# Nanobody edits against cytochrome b

The target is cytochrome b from the Rhizobium/Agrobacterium group.

Target sequence: METVVYGFQISPDFDDEFVFAATQERCQEECVQHRNDILTSSDQYGAHNPLGAMAIYRFTLKSLSTNELLTVLNDEHLDLLKNAVVERKLVAVVAE

Starting nanobody, numbered sequentially along the chain: EVQLVESGGGLVQPGGSLRLSCAASGSISILKIMAWYRQAPGKGRELVAGIMRRGSILYADSVKGRFTISRDNAKNTLYLQMNSLRPEDTAVYYCAFFGIGPESRSLKVYWGQGTLVTVSS

Structure prediction before any mutation:
């Protein structure tokens, strides 16, 4: 059985760092809020240094065995993206 | 709450070296990604190097092989060793910490005030 989650880039500069949500709508809402938090907590972004667009992907995950799940839960350095994702599909871009 | 202070910038000749430090203070219990950015006069801010949540390291192509990013978690300090410096490395260097709060899914980005690096003969 496949599981689907959605993830937004936490920065336009990082291709493989995401925050995940259960639906695309929730993921987009959280991305928008995250962008707002960045823009309001720092005056470093503006016309001369714009915050770039952040992608939202749909991730299809393989079923994890108990051992695989334990490995993910117990190893801070394990990359879930390398171990469970069978498909990553761009579904939206958030810019402003 | 979280304050980042960069240090170690200055004037250096081409081929020289500098080591930047970024000390973090305040409530930083969930800081996941640590990075150095730079901004040259008249240009946008660009990523120089970063340490990702799982410990992998990313370098911009323009600095790969010359710069080394590292961190000391006990001191909450991020470092950038810059070797073989070139005039095009002249910029204000900023550290940035990306954190996820324990009670929020919202990410926060904390920026330092910047430290100037000038590479000039």
């Amino acid at each position: 059985m496949e599981t689907v989650v959605y993830g937004f880039q936490i920065s336009p500069d990082f291709d493989d760092e995401f925050v995940f949500a259960a639906t695309q709508e929730r993921c987009q809402e959280e991305c928008v809020q995250h962008r707002n938090d960045i823009l309001t907590s720092s005056d470093q972004y503006g016309a001369h240094n714009p915050l770039g667009a952040m992608a939202i992907y749909r991730f299809t995950l393989k079923s994890l065995s108990t051992n695989e799940l334990l490995t993910v839960l117990n190893d801070e350095h394990l990359d879930l993206l390398k171990n469970a994702v069978v498909e990553r599909k761009l579904v939206a871009v958030v810019a402003e | 709450e979280v304050q980042l202070v960069e240090s170690g910038g200055g004037l250096v000749q081409p081929g020289g070296s500098l080591r930047l430090s970024c000390a973090a203070s305040g409530s930083i219990s969930i800081l996941k990604i640590m990075a150095w950015y730079r901004q040259a006069p008249g240009k946008g801010r660009e990523l120089v190097a970063g340490i990702m949540r799982r410990g992998s390291i990313l370098y911009a192509d323009s600095v790969k092989g010359r710069f080394t990013i590292s961190r000391d978690n006990a001191k909450n300090t991020l470092y950038l060793q810059m070797n073989s410096l070139r005039p095009e490395d002249t910029a204000v260097y900023y550290c940035a910490f990306f954190g996820i709060g324990p009670e929020s899914r919202s990410l926060k980005v904390y920026w330092g005030q910047g430290t100037l690096v000038t590479v000039s003969s």

All structures and outcomes here are computed predictions, untested by experiment.

## Trial 1: R53I/R105Y/L107F

R53I/R105Y/L107F is predicted to render the binder less potent than the starting design, which remains the running best. Originally, binder R53 in CDR2 forms a salt bridge with target E17, L107 in CDR3 rests against target I10, V19 and H34, and R105 has no lasting partner. The variant cannot be placed reliably, so lost charge pairing and crowding at 107 are only possible explanations.

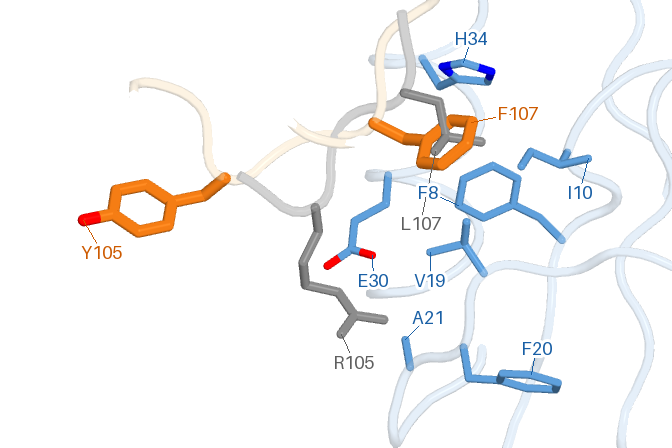
L107F and R105Y near target I10, V19 and H34, with old side chains gray, new ones orange and target residues blue. The close-ups each come from a single predicted structure, whose polar contacts are dashed; only those that persist from model to model count as bonds in the text.

## Trial 2: I33F/R53K/R54V

The predicted outcome of I33F/R53K/R54V is a loss of binding, and the edits are dropped. Binder I33 in CDR1 originally meets target I10, F14 and E17, while R54 hydrogen-bonds to the backbone of target E76 and L78. Valine's side chain cannot make such bonds, and phenylalanine needs more room than isoleucine, but the variant's position is too uncertain to assign a cause.

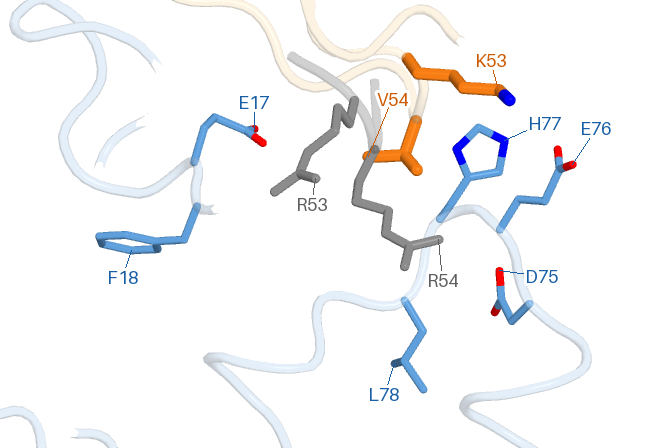
R54V and R53K, laid onto the earlier design's pose, near target E17, F18, E76 and L78.

## Trial 3: I33V/S106I/L107Y

With I33V/S106I/L107Y, predicted binding holds, and the running best stays. The shorter binder V33 loses target I10, and I106 finds no regular partner. Y107 keeps target I10 and V19 and the backbone bond to H34, so an aromatic ring can fit here. New contacts, including a salt bridge from binder R54 to target D79, may offset the losses.

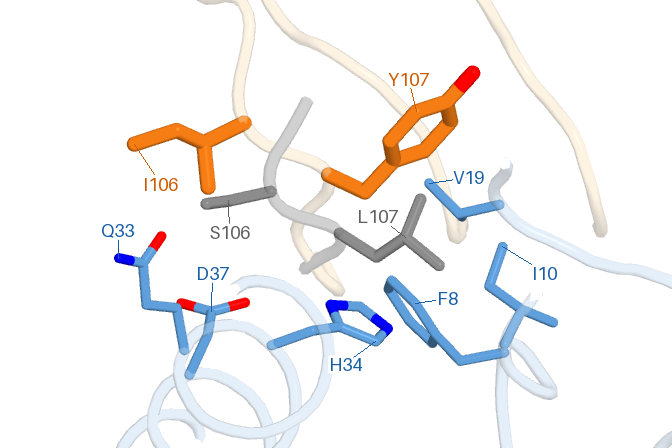
L107Y and S106I near target I10, V19, Q33, H34 and D37.

## Trial 4: L58W

L58W renders the binder less potent in the prediction and is set aside. Binder L58 in CDR2 only grazes target D13 and F14, yet replacing it leaves no dependable model of the complex. The bulky indole may not fit beside this target loop.

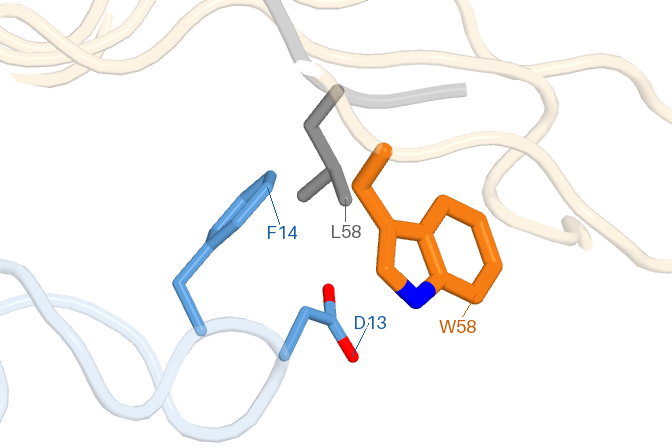
L58W beside target D13 and F14.

## Trial 5: G55N

The computed outcome of G55N is no real change in binding, and the glycine stays. Neither residue at this CDR2 position engages the target consistently, which probably explains the indifference.

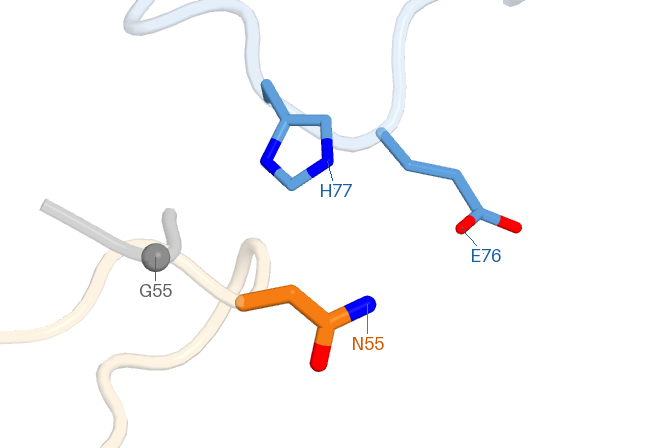
G55N with target E76 and H77.

## Trial 6: F98W

With F98W, predicted binding improves greatly, and the variant becomes the running best. Binder F98 in CDR3 lies against target S11 and F14. Tryptophan instead contacts I10 and S11 and hydrogen-bonds to the I10 backbone and to H34. Its larger ring carries an NH donor that phenylalanine lacks, which plausibly suits a site mixing nonpolar surface with polar groups. Elsewhere, binder R54 gains a salt bridge with target E17.

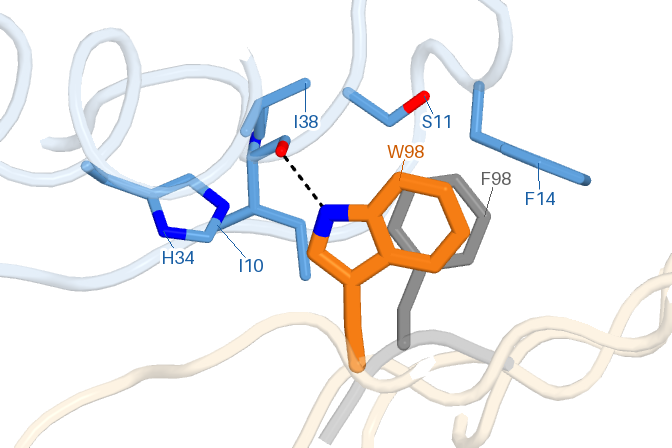
F98W among target I10, S11, F14, H34 and I38.

## Trial 7: M52Y/L58V/K108H

M52Y/L58V/K108H renders the binder neither more nor less potent in the model, so it is not kept. In CDR2, Y52 retains methionine's contacts with target F14, D16 and E17 and adds hydrogen bonds to the D15 and D16 backbone. Binder H108 bonds to target D37. However, V58 loses target F14, and binder R53 and R54 lose backbone bonds to E17, so gains and losses may cancel.

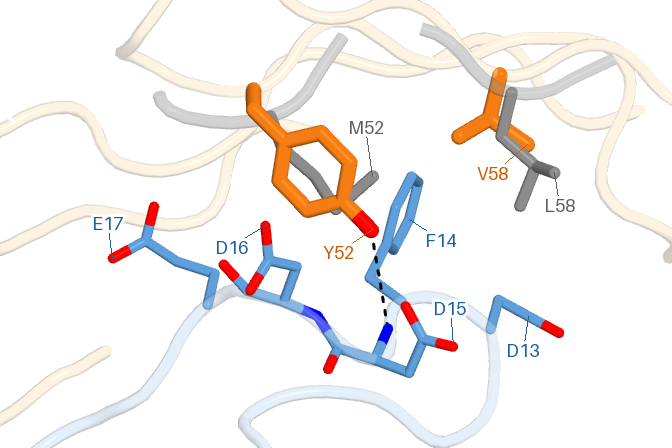
M52Y and L58V along target D13 to E17.

## Trial 8: L58K/G99I/L107V

The predicted outcome of L58K/G99I/L107V is a gain in binding, and all three edits enter the running best. Binder K58 keeps leucine's contact with target F14 and adds a hydrogen bond to the D13 backbone, as suits a slender chain with a polar tip. V107 preserves contact with target F8, I10, V19 and H34 and restores a backbone bond to H34. Position 99 stays out of regular contact. No edit can be credited individually.

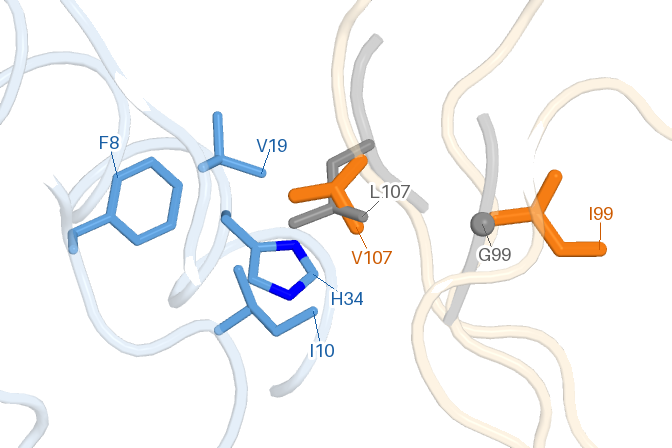
L107V and G99I near target F8, I10, V19 and H34.

## Trial 9: R53S/K108D/V109T

With R53S/K108D/V109T, predicted binding worsens sharply, and the edits are discarded. Binder S53 still bonds to target E17, but CDR3 loosens from the target helix. D108 loses lysine's contact with target D37, perhaps because like charges repel. The more polar T109 only brushes target I38 and gives up valine's backbone bond to D37.

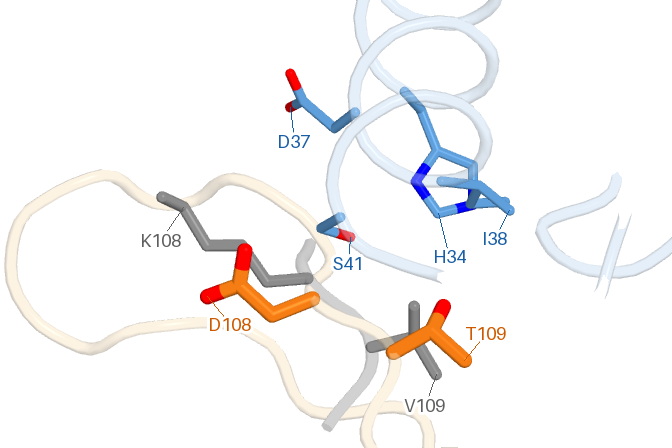
V109T and K108D facing target H34, D37, I38 and S41.

## Trial 10: R53S/S56V/S106R

R53S/S56V/S106R leaves the binder's predicted potency about the same, and the running best stands. Binder S53 keeps the backbone bond to target E17 and adds a side-chain bond, while V56, like serine, only skims D16. Binder R106 reaches target Q33 and pairs with D37, but W98 loses its bond to H34. Because R53S is tolerated here, the previous loss more likely arose at 108 or 109.

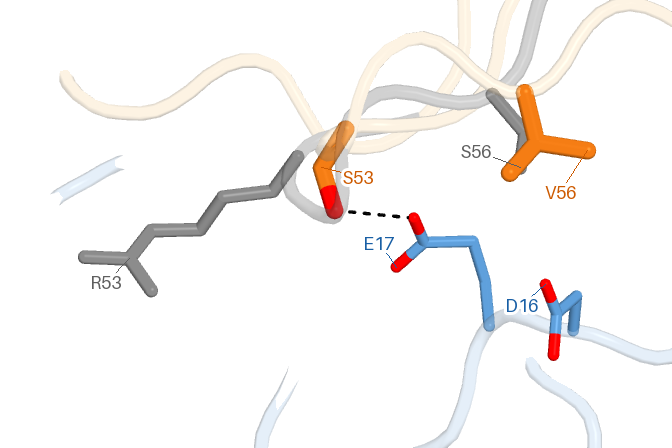
R53S and S56V beside target D16 and E17.

## Trial 11: I33F/G50Y/W98Q

The modelled outcome of I33F/G50Y/W98Q is a large loss of binding, and nothing is carried forward. Glutamine removes the binder's indole from target I10 and S11, while the other edits add rings near target F14, where binder G50 had no side chain. Both lost packing and crowding are plausible, but no reliable arrangement emerges to distinguish them.

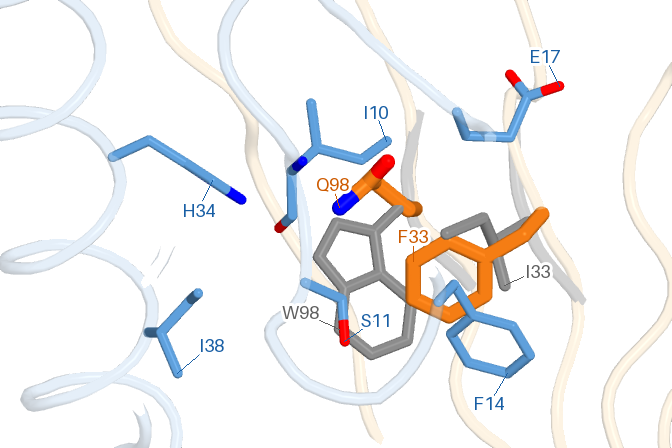
W98Q and I33F, laid onto the earlier design's pose, near target I10, S11, F14 and H34.

## Trial 12: S106R

With S106R alone, computed binding holds, and the running best is unchanged. Serine has no stable partner, whereas arginine forms a salt bridge with target E30. Meanwhile, binder W98, V107 and W111 lose contacts with target H34, F8 and S41, respectively. An added charge pair need not bring a net benefit.

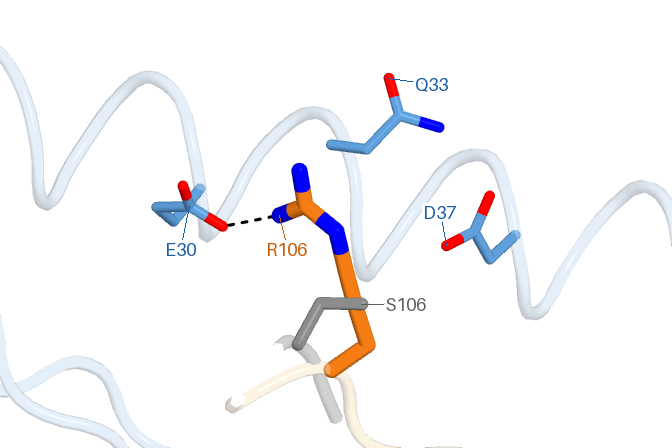
S106R near target E30, Q33 and D37.

## Trial 13: W98Y/V109N

W98Y/V109N is predicted to render the binder far less potent and is not retained. Binder Y98 still lies against target I10 and S11, but trades tryptophan's bonds to I10 and H34 for one to S11. N109 loses the backbone bond to target D37 and sets a polar amide against nonpolar I38. Either edit, or both, could be responsible.

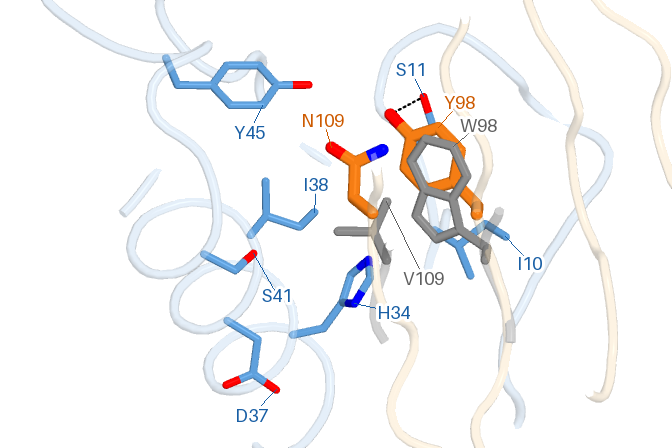
W98Y and V109N near target I10, S11, H34, D37 and I38.

## Trial 14: M52T/S106R

The expected outcome of M52T/S106R is a gain in binding, and the pair joins the running best. Binder T52 keeps methionine's contacts with target F14, D16 and E17, and its hydroxyl adds a hydrogen bond to D16. R106 meets target Q33 and D37. Since S106R alone made no real difference, the gain points to M52T, possibly in concert with it. Binder W98 loses its bond to target H34, so that bond appears dispensable.

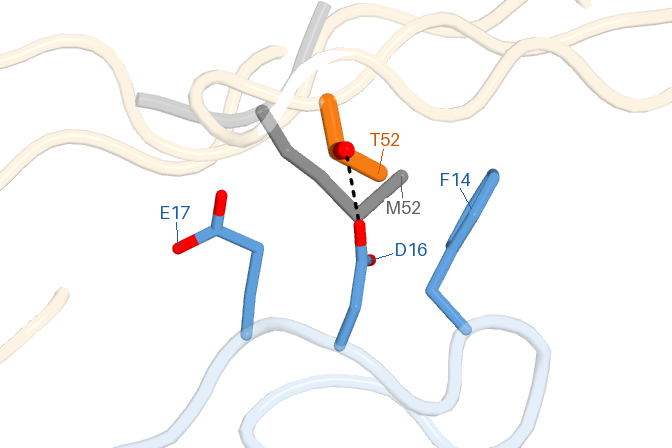
M52T against target F14, D16 and E17.

## Trial 15: T52K/R53K

With T52K/R53K, predicted binding worsens, and the running best stays. Binder K52 replaces threonine's hydrogen bond with a salt bridge to target D16. Yet K53 loses the backbone bond to target E17, and binder R54 withdraws from D16 and L81. The lysines may unsettle the fit of CDR2 despite complementing the target's charge.

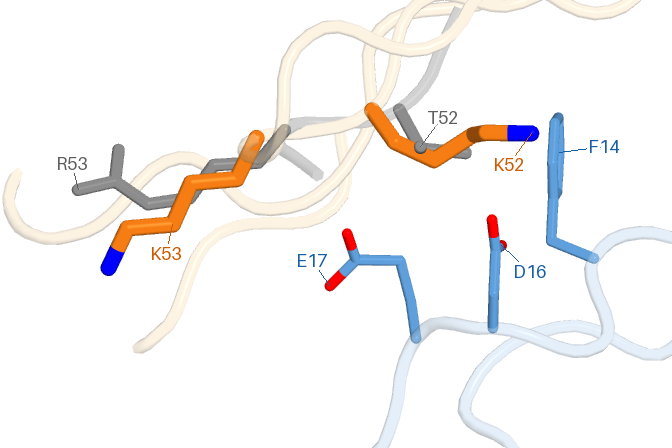
T52K and R53K near target F14, D16 and E17.

## Trial 16: V109L

V109L renders the binder more potent in the prediction and is carried forward. Valine contacts target I38, whereas the longer leucine reaches both I38 and Y45. Binder framework residue R45 also gains contact with target Y45. Fuller coverage of this nonpolar patch is the likely benefit, consistent with the losses in variants carrying polar threonine or asparagine at 109.

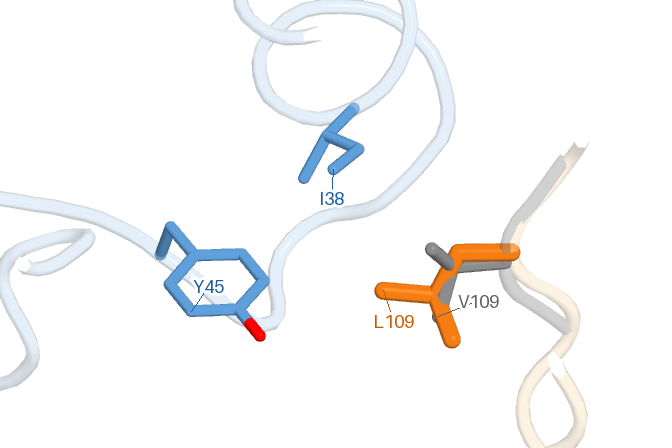
V109L against target I38 and Y45.

## The final design

The best design overall carries M52T/L58K/F98W/G99I/S106R/L107V/V109L. It is predicted to bind far better than the starting nanobody, and its interface is modelled with confidence.

Final sequence: EVQLVESGGGLVQPGGSLRLSCAASGSISILKIMAWYRQAPGKGRELVAGITRRGSIKYADSVKGRFTISRDNAKNTLYLQMNSLRPEDTAVYYCAFWIIGPESRRVKLYWGQGTLVTVSS

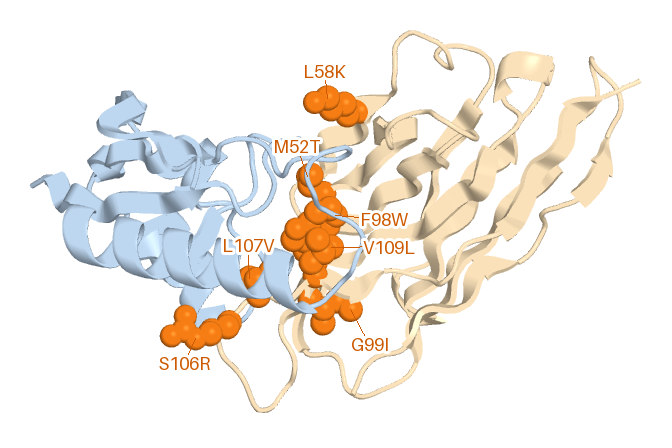
The whole final complex, with the target pale blue, the binder pale orange and side chains that differ from the start as orange spheres.

## What the target wants

The predictions favor nonpolar packing bordered by well-placed hydrogen bonds. The clearest preference is tryptophan at binder position 98, against target I10 and S11 and bonded to the I10 backbone. Leucine at 109 covers target I38 and Y45, while valine at 107 and isoleucine at 33 flank target I10.

Along the acidic target loop from D13 to E17, the models favor threonine at binder position 52 and accommodate lysine at 58, with K32 and R54 supplying salt bridges. Framework contacts persist throughout the gains: binder Y37 and L47 meet this loop in the final design, while R45 and W111 meet target Q44 and Y45.

The predictions argue against tryptophan at binder position 58. On the weaker evidence of combined edits, they also disfavor replacing W98, polar residues at 109, aspartate at 108, phenylalanine at 33 and lysine at 53. Extra salt bridges alone do not ensure better predicted binding, and appear useful only when the surrounding fit survives.